The nanobody in this study was modelled against a surface of helices and adjoining loops on an HTH HARE-type domain-containing protein from Eubacteriales. All structures and binding changes were computational predictions, and none was measured in the laboratory.

Target sequence: MSEFDQFLDIQREIAEATLKIIDKYKGEEAPKKQRTYKLNLVEDILRSAGKPLHISEIIEIAERRFNVTLERDSIVSALVKKVKVGQKFIRTAPNTFSLKKGDGHD

Starting nanobody: QVQLQESGGGLVQPGGSLRLSCAASGTTFSDNFTGWYRQAPGKERELVASINLDGVISYAESVEGRFTISRDNVKNTLYLQMNSLKPEDTAMYYCRDYSETSWGQGTQVTVSS

A model of the two together, with the target as the first chain:
């Protein structure tokens, strides 16, 4: 398989993910979310830590504790989106995240 | 709709054993990232054991060698075999399905002399 074919395969995957998001917003019945586990995992990692973690620490814990590989750019993009809409996560420093539960009392 | 029902908790002496079960309806565990969490009074909910999407099993360091997670795909049931129980294992134990945001109601495990 050529490098160009591999590039096209990746672009197809991105496009399919985008179409699923569009379908959700167009009022179609939302399918069961079968691949949102990565953000749920990050939430659980942060909850167990009870403190802000740098993205490198989150990725290391995901591999060590769960044998899950989180791709850095993908997961950072997803977290930043949640932070911007005020859902579940806050950014406390560059590439450093915690749960939105107040001032870290938990 | 997805429903998770934990059972098998109870009161046990230190060194004892319990087997927790989590029956699922509305989902099939064989396709899911699943696991067990526990929450002691006044503490955060913490990972005990998990089976990821590739079927790889992972344990918290505090339970490694004492607990065994397994899954019966025919019965659609997740298990946690807990051996050599210690007082610090006392907690409410929860079944988790990572493809959903839902939690079960939990089953209480109490280890006391």
């Amino acid at each position: 398989m050529s490098e160009f074919d591999q590039f096209l395969d990746i672009q197809r995957e991105i496009a399919e993910a985008t179409l699923k998001i569009i379908d959700k917003y167009k009022g179609e019945e939302a399918p069961k979310k079968q691949r949102t586990y990565k953000l749920n995992l990050v939430e659980d990692i942060l909850r167990s830590a009870g403190k802000p973690l740098h993205i490198s620490e989150i990725i290391e814990i995901a591999e060590r504790r769960f044998n899950v590989t989180l791709e850095r750019d993908s997961i950072v993009s997803a977290l930043v989106k949640k932070v911007k809409v005020g859902q579940k996560f806050i950014r406390t420093a560059p590439n450093t995240f915690s749960l939105k539960k107040g001032d870290g009392h938990d | 709709q997805v429903q998770l029902q934990e059972s098998g908790g109870g009161l046990v002496q230190p060194g004892g054993s319990l087997r927790l079960s989590c029956a699922a309806s509305g989902t099939t565990f064989s396709d899911n990232f699943t696991g067990w969490y526990r929450q002691a009074p006044g503490k955060e909910r913490e990972l005990v054991a998990s089976i990821n999407l590739d079927g790889v099993i992972s344990y918290a360091e505090s339970v490694e060698g004492r607990f065994t997670i397994s899954r019966d795909n025919v019965k659609n049931t997740l298990y946690l075999q807990m051996n050599s129980l210690k007082p610090e294992d006392t907690a409410m134990y929860y079944c988790r399905d990572y493809s959903e945001t839902s939690w079960g109601q939990g089953t209480q495990v109490t280890v006391s002399s």

Numbering ran sequentially along each chain, not by an antibody scheme. All mutations were in the binder, and each variant was built on and compared with the running best. The starting design could not be placed reliably on the target, so its residues had no assignable contacts.

The first variant, S58→P + Y98→I, put a rigid proline in CDR2 and removed an aromatic ring from CDR3. According to the structural model, it decreased binding. Its placement was also uncertain, leaving no contacts to explain the loss.

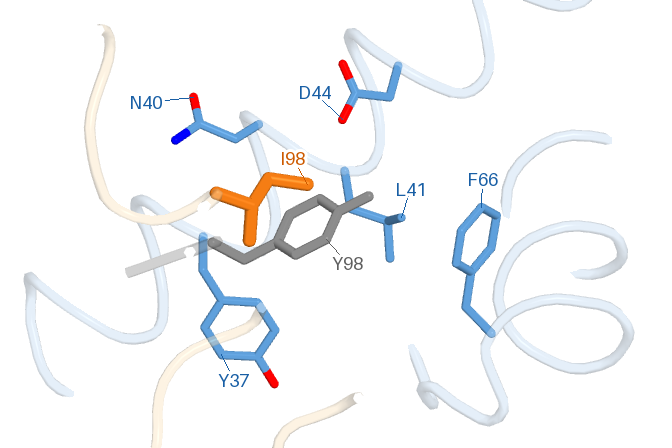
Y98→I near target Y37, N40, L41, D44 and F66, with the old side chain gray, the new one orange and target residues blue. Each close-up shows one of several predicted models, with close polar atoms joined by dashes; only those that persist from model to model count as bonds in the text.

N52→S + L53→R + T101→N altered two CDR2 residues and one in CDR3, none with known partners. The predicted hold on the target was looser than that of the starting design. Again, no dependable binding mode emerged.

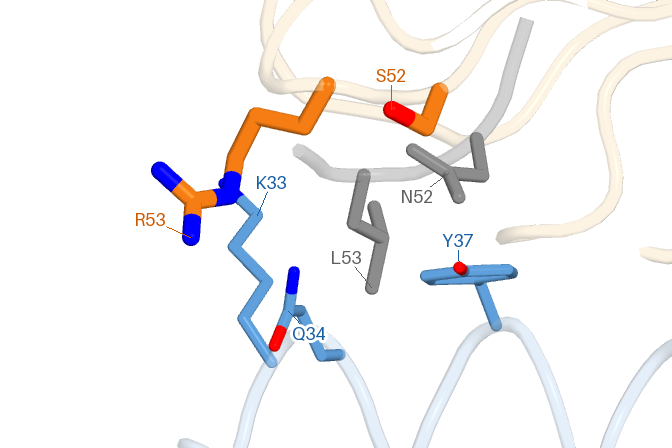
L53→R and N52→S near target K33, Q34 and Y37, with the old binder laid onto the new pose.

T27→R + F33→V + N52→R + S99→Y spanned all three CDRs of the unplaced starting design. The computed outcome for target engagement was a loss. The complex remained undefined, so the cause could not be traced.

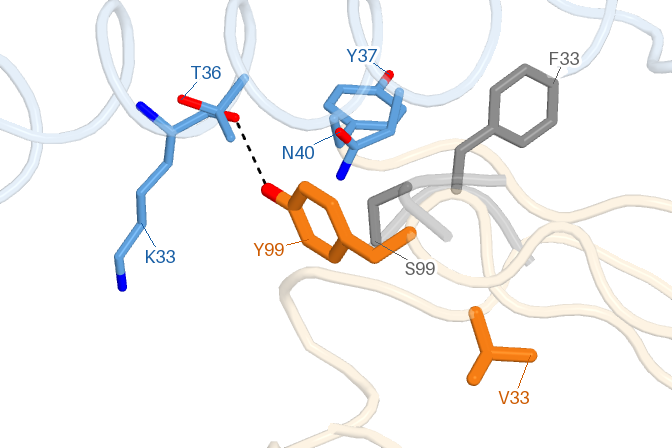
F33→V and S99→Y near target K33, T36, Y37 and N40, with the old binder laid onto the new pose.

N52→S + Y98→W + S99→N + T101→N changed one CDR2 and three CDR3 residues of the starting design. Modelled binding increased greatly, and this variant became the running best. A defined interface appeared, with binder W98 lying against target Y37, N40, L41 and F66, hydrogen bonding to D44, and bonding through its own backbone to N40. Binder N99 touched target Y37 and K33 and hydrogen bonded to the K33 backbone, while binder N101 met target N40 and S52 had no consistent partner. Tryptophan plausibly suited this partly hydrophobic site by combining a broad ring with a hydrogen-bond donor, although its contribution was not isolated.

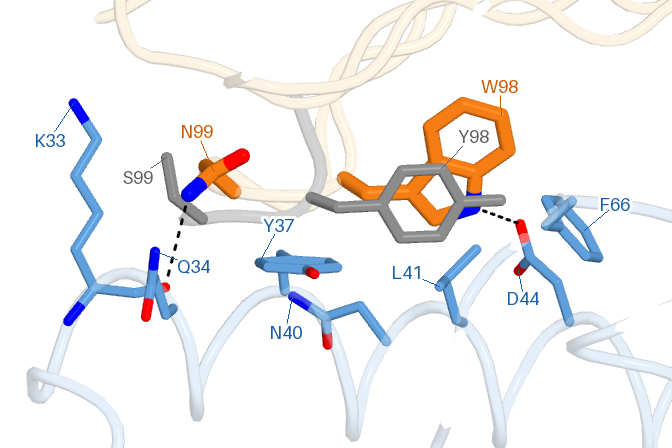
Y98→W and S99→N with target K33, Q34, Y37, N40, L41, D44 and F66.

N32→E + F33→V + S50→F + V56→A altered CDR1 and CDR2. Binder N32 had hydrogen bonded to target K33, F33 had rested on target Y37, F66 and V68, S50 had grazed F66, and V56 had met N67. The predicted hold was much looser, and the binder could no longer be positioned reliably. Reduced hydrophobic coverage at 33 or crowding at 50 may have contributed.

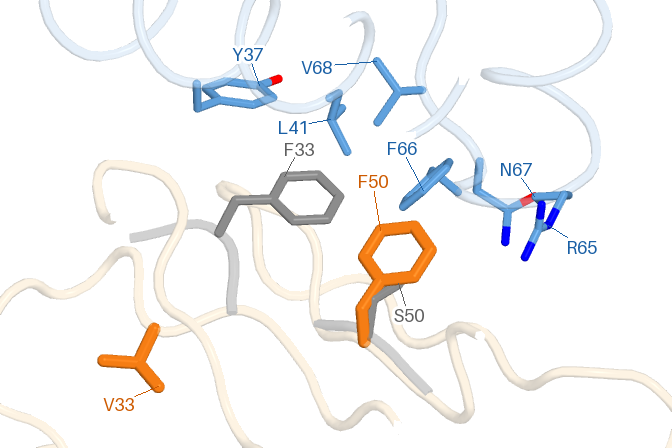
F33→V and S50→F on the earlier design's pose, with target Y37, L41, R65, F66, N67 and V68.

S58→D + W98→M + N101→S replaced a CDR2 serine that touched target F66 and hydrogen bonded to the R65 backbone, the tryptophan beside target L41 and D44, and the asparagine against target N40. The computed outcome was a large loss, with no trustworthy complex. Methionine lacks both the flat ring and the side-chain donor of tryptophan, a possible cause.

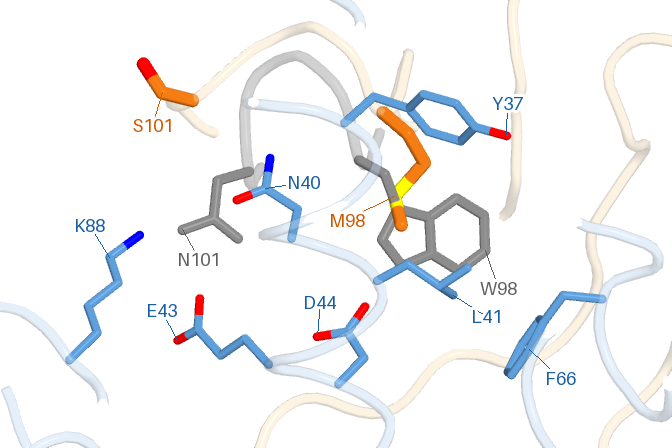
W98→M and N101→S with target Y37, N40, L41, D44 and F66.

S52→T + W98→Y + N99→S + N101→D changed one residue without a regular partner and the CDR3 trio that covered target K33, Y37, N40, L41, D44 and F66. According to the model, binding decreased sharply and the placement became uncertain. Positions 98 and 99 had both reverted to their starting residues, consistent with a need for at least one of the earlier mutations there.

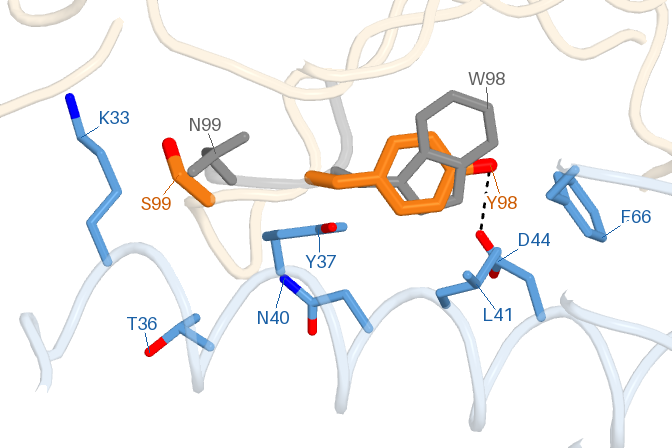
W98→Y and N99→S with target K33, Y37, N40, L41, D44 and F66.

F33→L + L53→R + S58→F replaced the binder's contacts with target Y37, F66 and V68 at position 33, Q34 and Y37 at 53, and R65 and F66 at 58. The predicted hold stayed about as it was, and the running best was retained. Binder L33 reached target Y37, L41 and F66, R53 only brushed Q34, and F58 lay against R65. Binder S50 took over the hydrogen bond to the R65 backbone and contacted F66. Hydrogen bonds from binder Y37 to target D44 and from the binder I57 backbone to target N67 disappeared, so gains and losses may have cancelled.

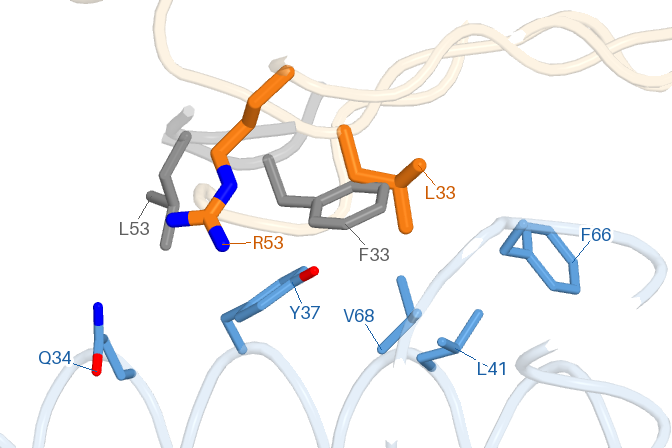
F33→L and L53→R with target Q34, Y37, L41, F66 and V68.

F33→Y + R96→V added a hydroxyl to the ring facing target Y37, F66 and V68 and replaced the CDR3 arginine salt-bridged to target D44. The modelled outcome for engagement was a large loss, and no reliable pose remained. Valine could not pair with the carboxylate, and the hydroxyl may have fitted poorly among hydrophobic neighbours.

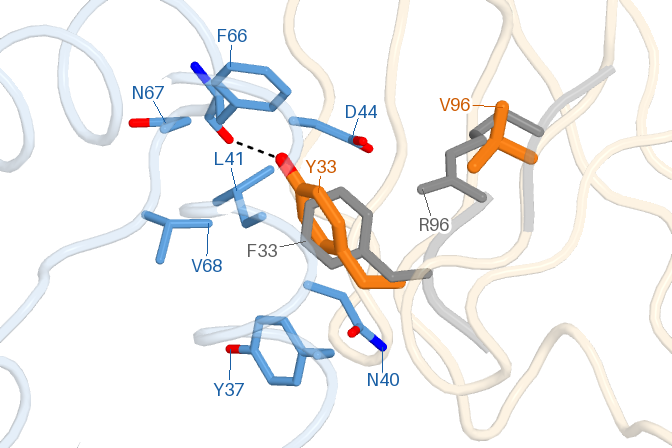
F33→Y and R96→V with target Y37, L41, D44, F66 and V68.

S30→R + F33→L + S58→F combined a mutation at a CDR1 position lacking steady contacts with the earlier replacements facing target Y37, F66 and V68 and the R65 backbone. Predicted binding increased, and the variant became the running best. Binder L33 contacted target Y37, L41, F66 and V68, F58 met R65, and S50 again engaged the R65 backbone and F66. The same two hydrogen bonds were lost as in the related L53→R variant, and binder L53 left target Q34 but stayed on Y37. Since R30 found no partner, keeping L53 may explain the advantage over that variant, although an indirect effect of R30 was not excluded.

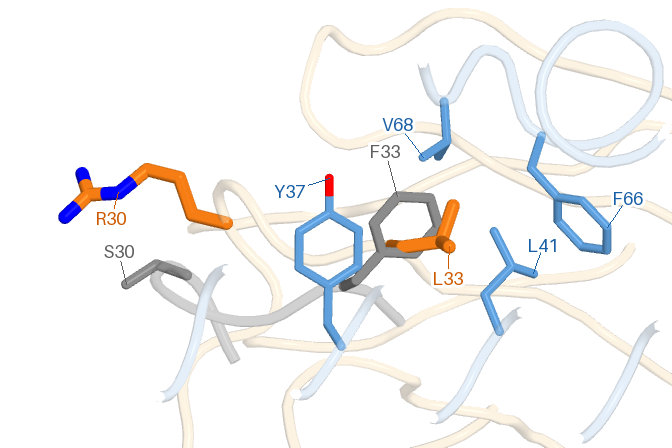
F33→L and S30→R with target Y37, L41, F66 and V68.

L53→M + V56→L + R96→Y replaced binder residues that touched target Y37, touched N67 and formed the salt bridge with D44, respectively. The computed hold was far looser, and the pose became unreliable. Both variants lacking R96 thus fared badly, suggesting that the charge pair mattered, though each carried other mutations.

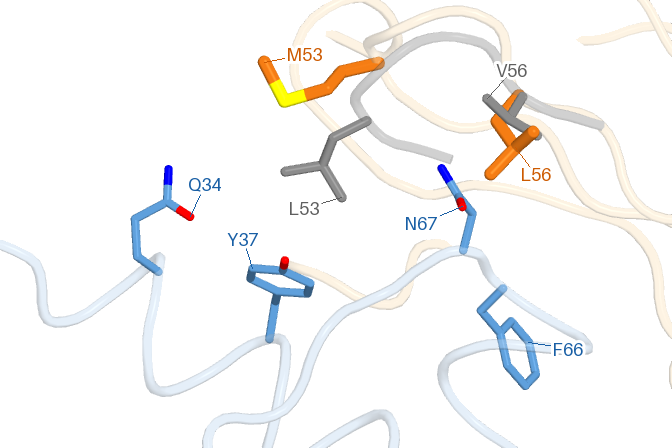
V56→L and L53→M on the earlier design's pose, with target Q34, Y37, F66 and N67.

In L33→M + S52→N + F58→D + N99→V, the old residues had respectively covered the target's hydrophobic patch, skimmed F66 and N67, met R65 and met Y37. The predicted outcome was a loss. Binder M33 and V99 kept the same partners, N52 hydrogen bonded to the target N67 backbone, D58 formed a salt bridge with target R65, and binder Y37 regained its bond to target D44. These additions apparently did not offset the release of binder S50 from target R65 and F66.

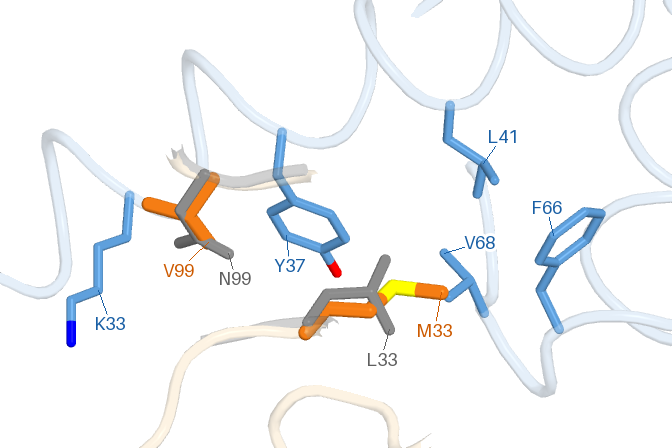
L33→M and N99→V with target K33, Y37, L41, F66 and V68, with the old binder laid onto the new pose.

V56→K + E100→S replaced a CDR2 valine against target N67 and a CDR3 glutamate salt-bridged to target K33. According to the model, binding increased, making this the running best. Binder K56 still contacted target N67, S52 now settled against it too, and S100 had no stable partner. The salt bridge was evidently dispensable here, perhaps because exposed charge pairs compete with water. Closer coverage of N67 may have helped.

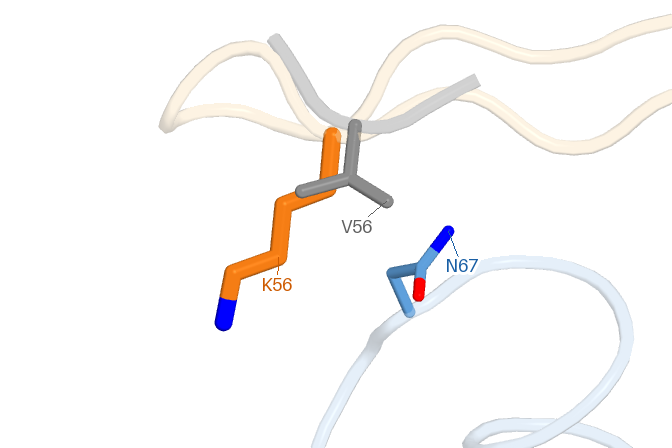
V56→K with target N67.

K56→P + I57→L + F58→E + W98→Y changed CDR2 residues that touched target N67, grazed N67 and lay against R65, along with the tryptophan engaging target N40, L41, D44 and F66. The predicted hold was much looser. Binder Y98 kept those contacts and added target Y37, E58 still met R65, and L57 brushed F66 and N67. However, the pose shifted, P56 lost its partner, and binder S50, S52 and L53 released target R65, N67 and Y37. Proline may have distorted CDR2, so the loss could not be assigned to Y98.

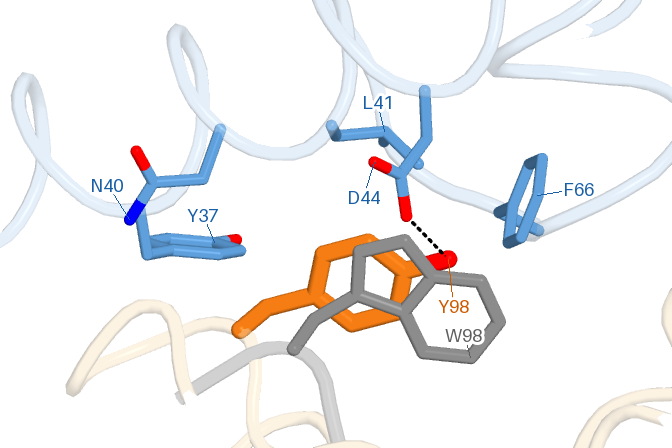
W98→Y with target Y37, N40, L41, D44 and F66.

S50→M + L53→F + K56→H + W98→H altered the binder's contacts with the target R65 backbone, Y37, N67 and the site around L41 and D44. The computed outcome was a large loss, without a credible placement. Methionine could not reproduce the serine hydroxyl, and histidine offered less hydrophobic surface than tryptophan, either of which might have mattered.

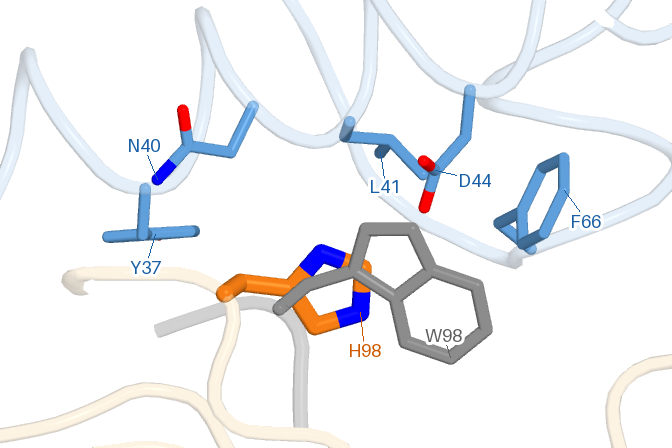
W98→H with target Y37, N40, L41, D44 and F66.

L33→F + N99→S restored starting residues in place of the leucine on target Y37, L41, F66 and V68 and the asparagine on target Y37. Modelled binding decreased greatly. Binder F33 reached only target Y37 and V68, and S99 moved to target K33. Binder N32 and L53 gained target K33 and Q34, but L47 and S50 lost R65, and S52 lost N67. Phenylalanine had been tolerated earlier, so its bulk may have been awkward only in this context, or N99→S may have been responsible.

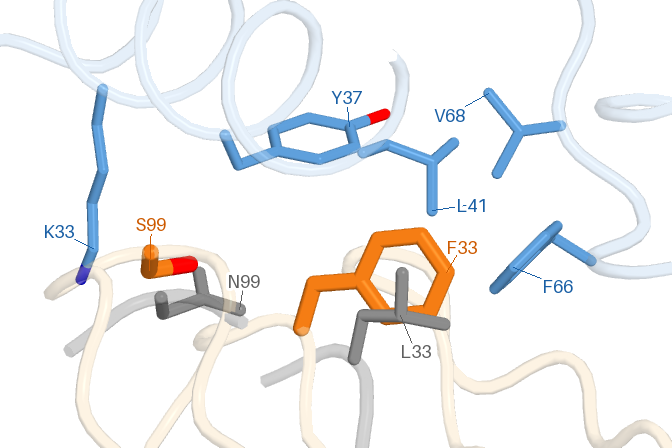
L33→F and N99→S with target K33, Y37, L41, F66 and V68.

S50→G + I57→V + N99→D + N101→M replaced residues that respectively bonded to the target R65 backbone, skimmed N67, touched Y37 and touched N40. The predicted hold was far looser. Binder G50 made no steady contact, V57 still skimmed target N67, the D99 backbone bonded to N40, and M101 reached N40 and E43. Binder F58 gained target F66, but L33 lost it, S52 left N67, and W98 no longer rested against N40. Removing the serine hydroxyl may have unsettled these central contacts.

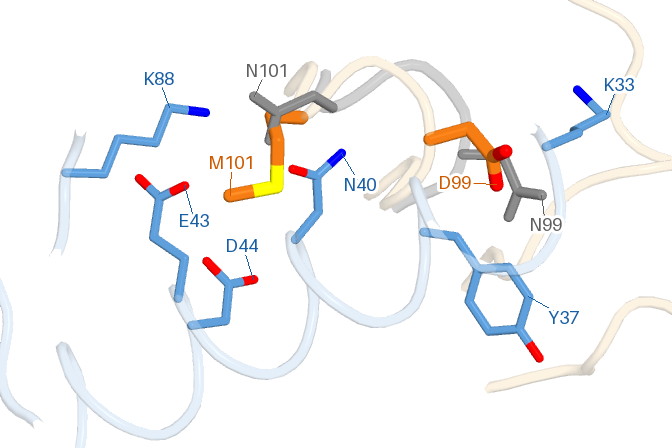
N101→M and N99→D with target K33, Y37, N40, E43, D44 and K88.

L33→Y + S52→Y + K56→Q + I57→V changed the leucine on the target's hydrophobic patch and three CDR2 residues on or near target N67. The computed outcome for engagement was a large loss. The pose shifted, with binder Y33 and Y52 hydrogen bonding to the target F66 and N67 backbones and both touching V68. Binder Y33 kept target Y37, which W98 also reached, but it missed L41. Q56 and V57 lost their partners, and binder L47 and S50 released target R65. The larger rings probably displaced the binder at a cost the new bonds did not repay.

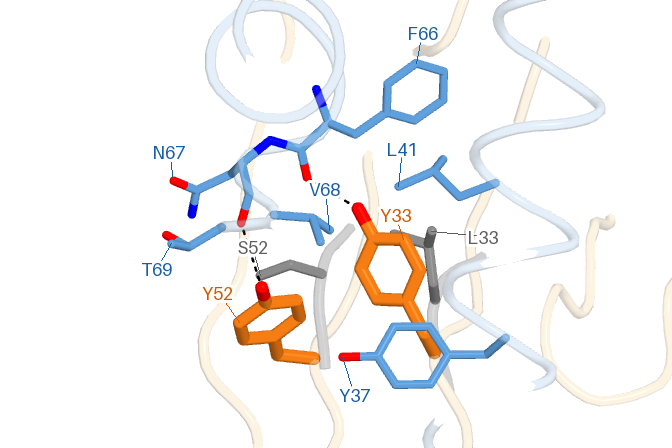
L33→Y and S52→Y with target Y37, L41, F66, N67, V68 and T69.

L53→I + K56→G + N101→Q replaced binder residues in contact with target Y37, N67 and N40, respectively. According to the model, binding decreased sharply. All three contacts became marginal, with Q101 also grazing target K88, and binder L47 lost target R65. Binder W98 gained target Y37 and N99 gained K33, but the combined loosening around the rim apparently outweighed this.

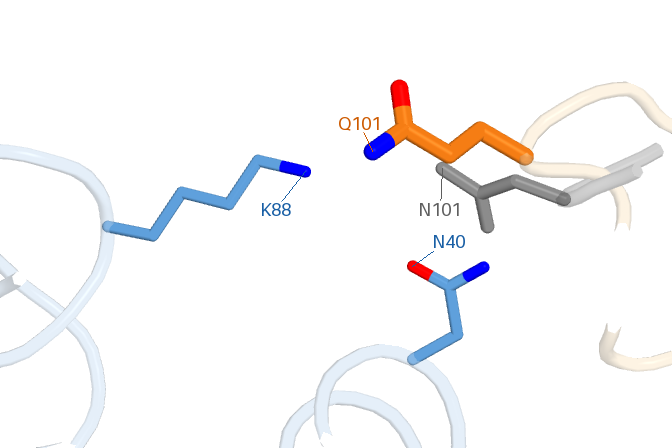
N101→Q with target N40 and K88.

The best design overall was the V56→K + E100→S variant, which also carried S30→R + F33→L + N52→S + S58→F + Y98→W + S99→N + T101→N. Its interface was modelled with confidence, and its predicted binding was far stronger than that of the starting design.

Final nanobody: QVQLQESGGGLVQPGGSLRLSCAASGTTFRDNLTGWYRQAPGKERELVASISLDGKIFYAESVEGRFTISRDNVKNTLYLQMNSLKPEDTAMYYCRDWNSNSWGQGTQVTVSS

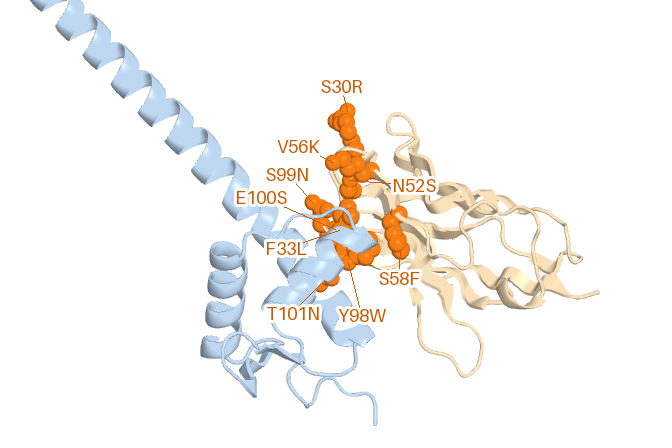
The final complex, with the target pale blue, the binder pale orange and side chains differing from the start as orange spheres.

The predictions favored a binder that covered the target's hydrophobic patch of Y37, L41, F66 and V68 while satisfying the polar groups around it. Leucine at binder position 33 spanned the patch, and tryptophan at 98 joined hydrophobic contact to hydrogen bonds with target N40 and D44, which also paired with binder R96. Along the target's R65–N67 stretch, the preferred arrangement was a small hydroxyl at binder 50 for the R65 backbone, hydrophobic framework L47 and CDR2 F58 against R65, and S52 and K56 against N67. Binder L53 and N99 flanked target Y37, and N101 met target N40.

The predictions disfavored variants that replaced W98, R96 or S50, put tyrosine at binder 33, or put proline or glycine at 56, although each of these came with other mutations. Salt bridges to target K33 or R65 were not required, and extra polar bonds were not favored when they came at the expense of the close fit around target F66.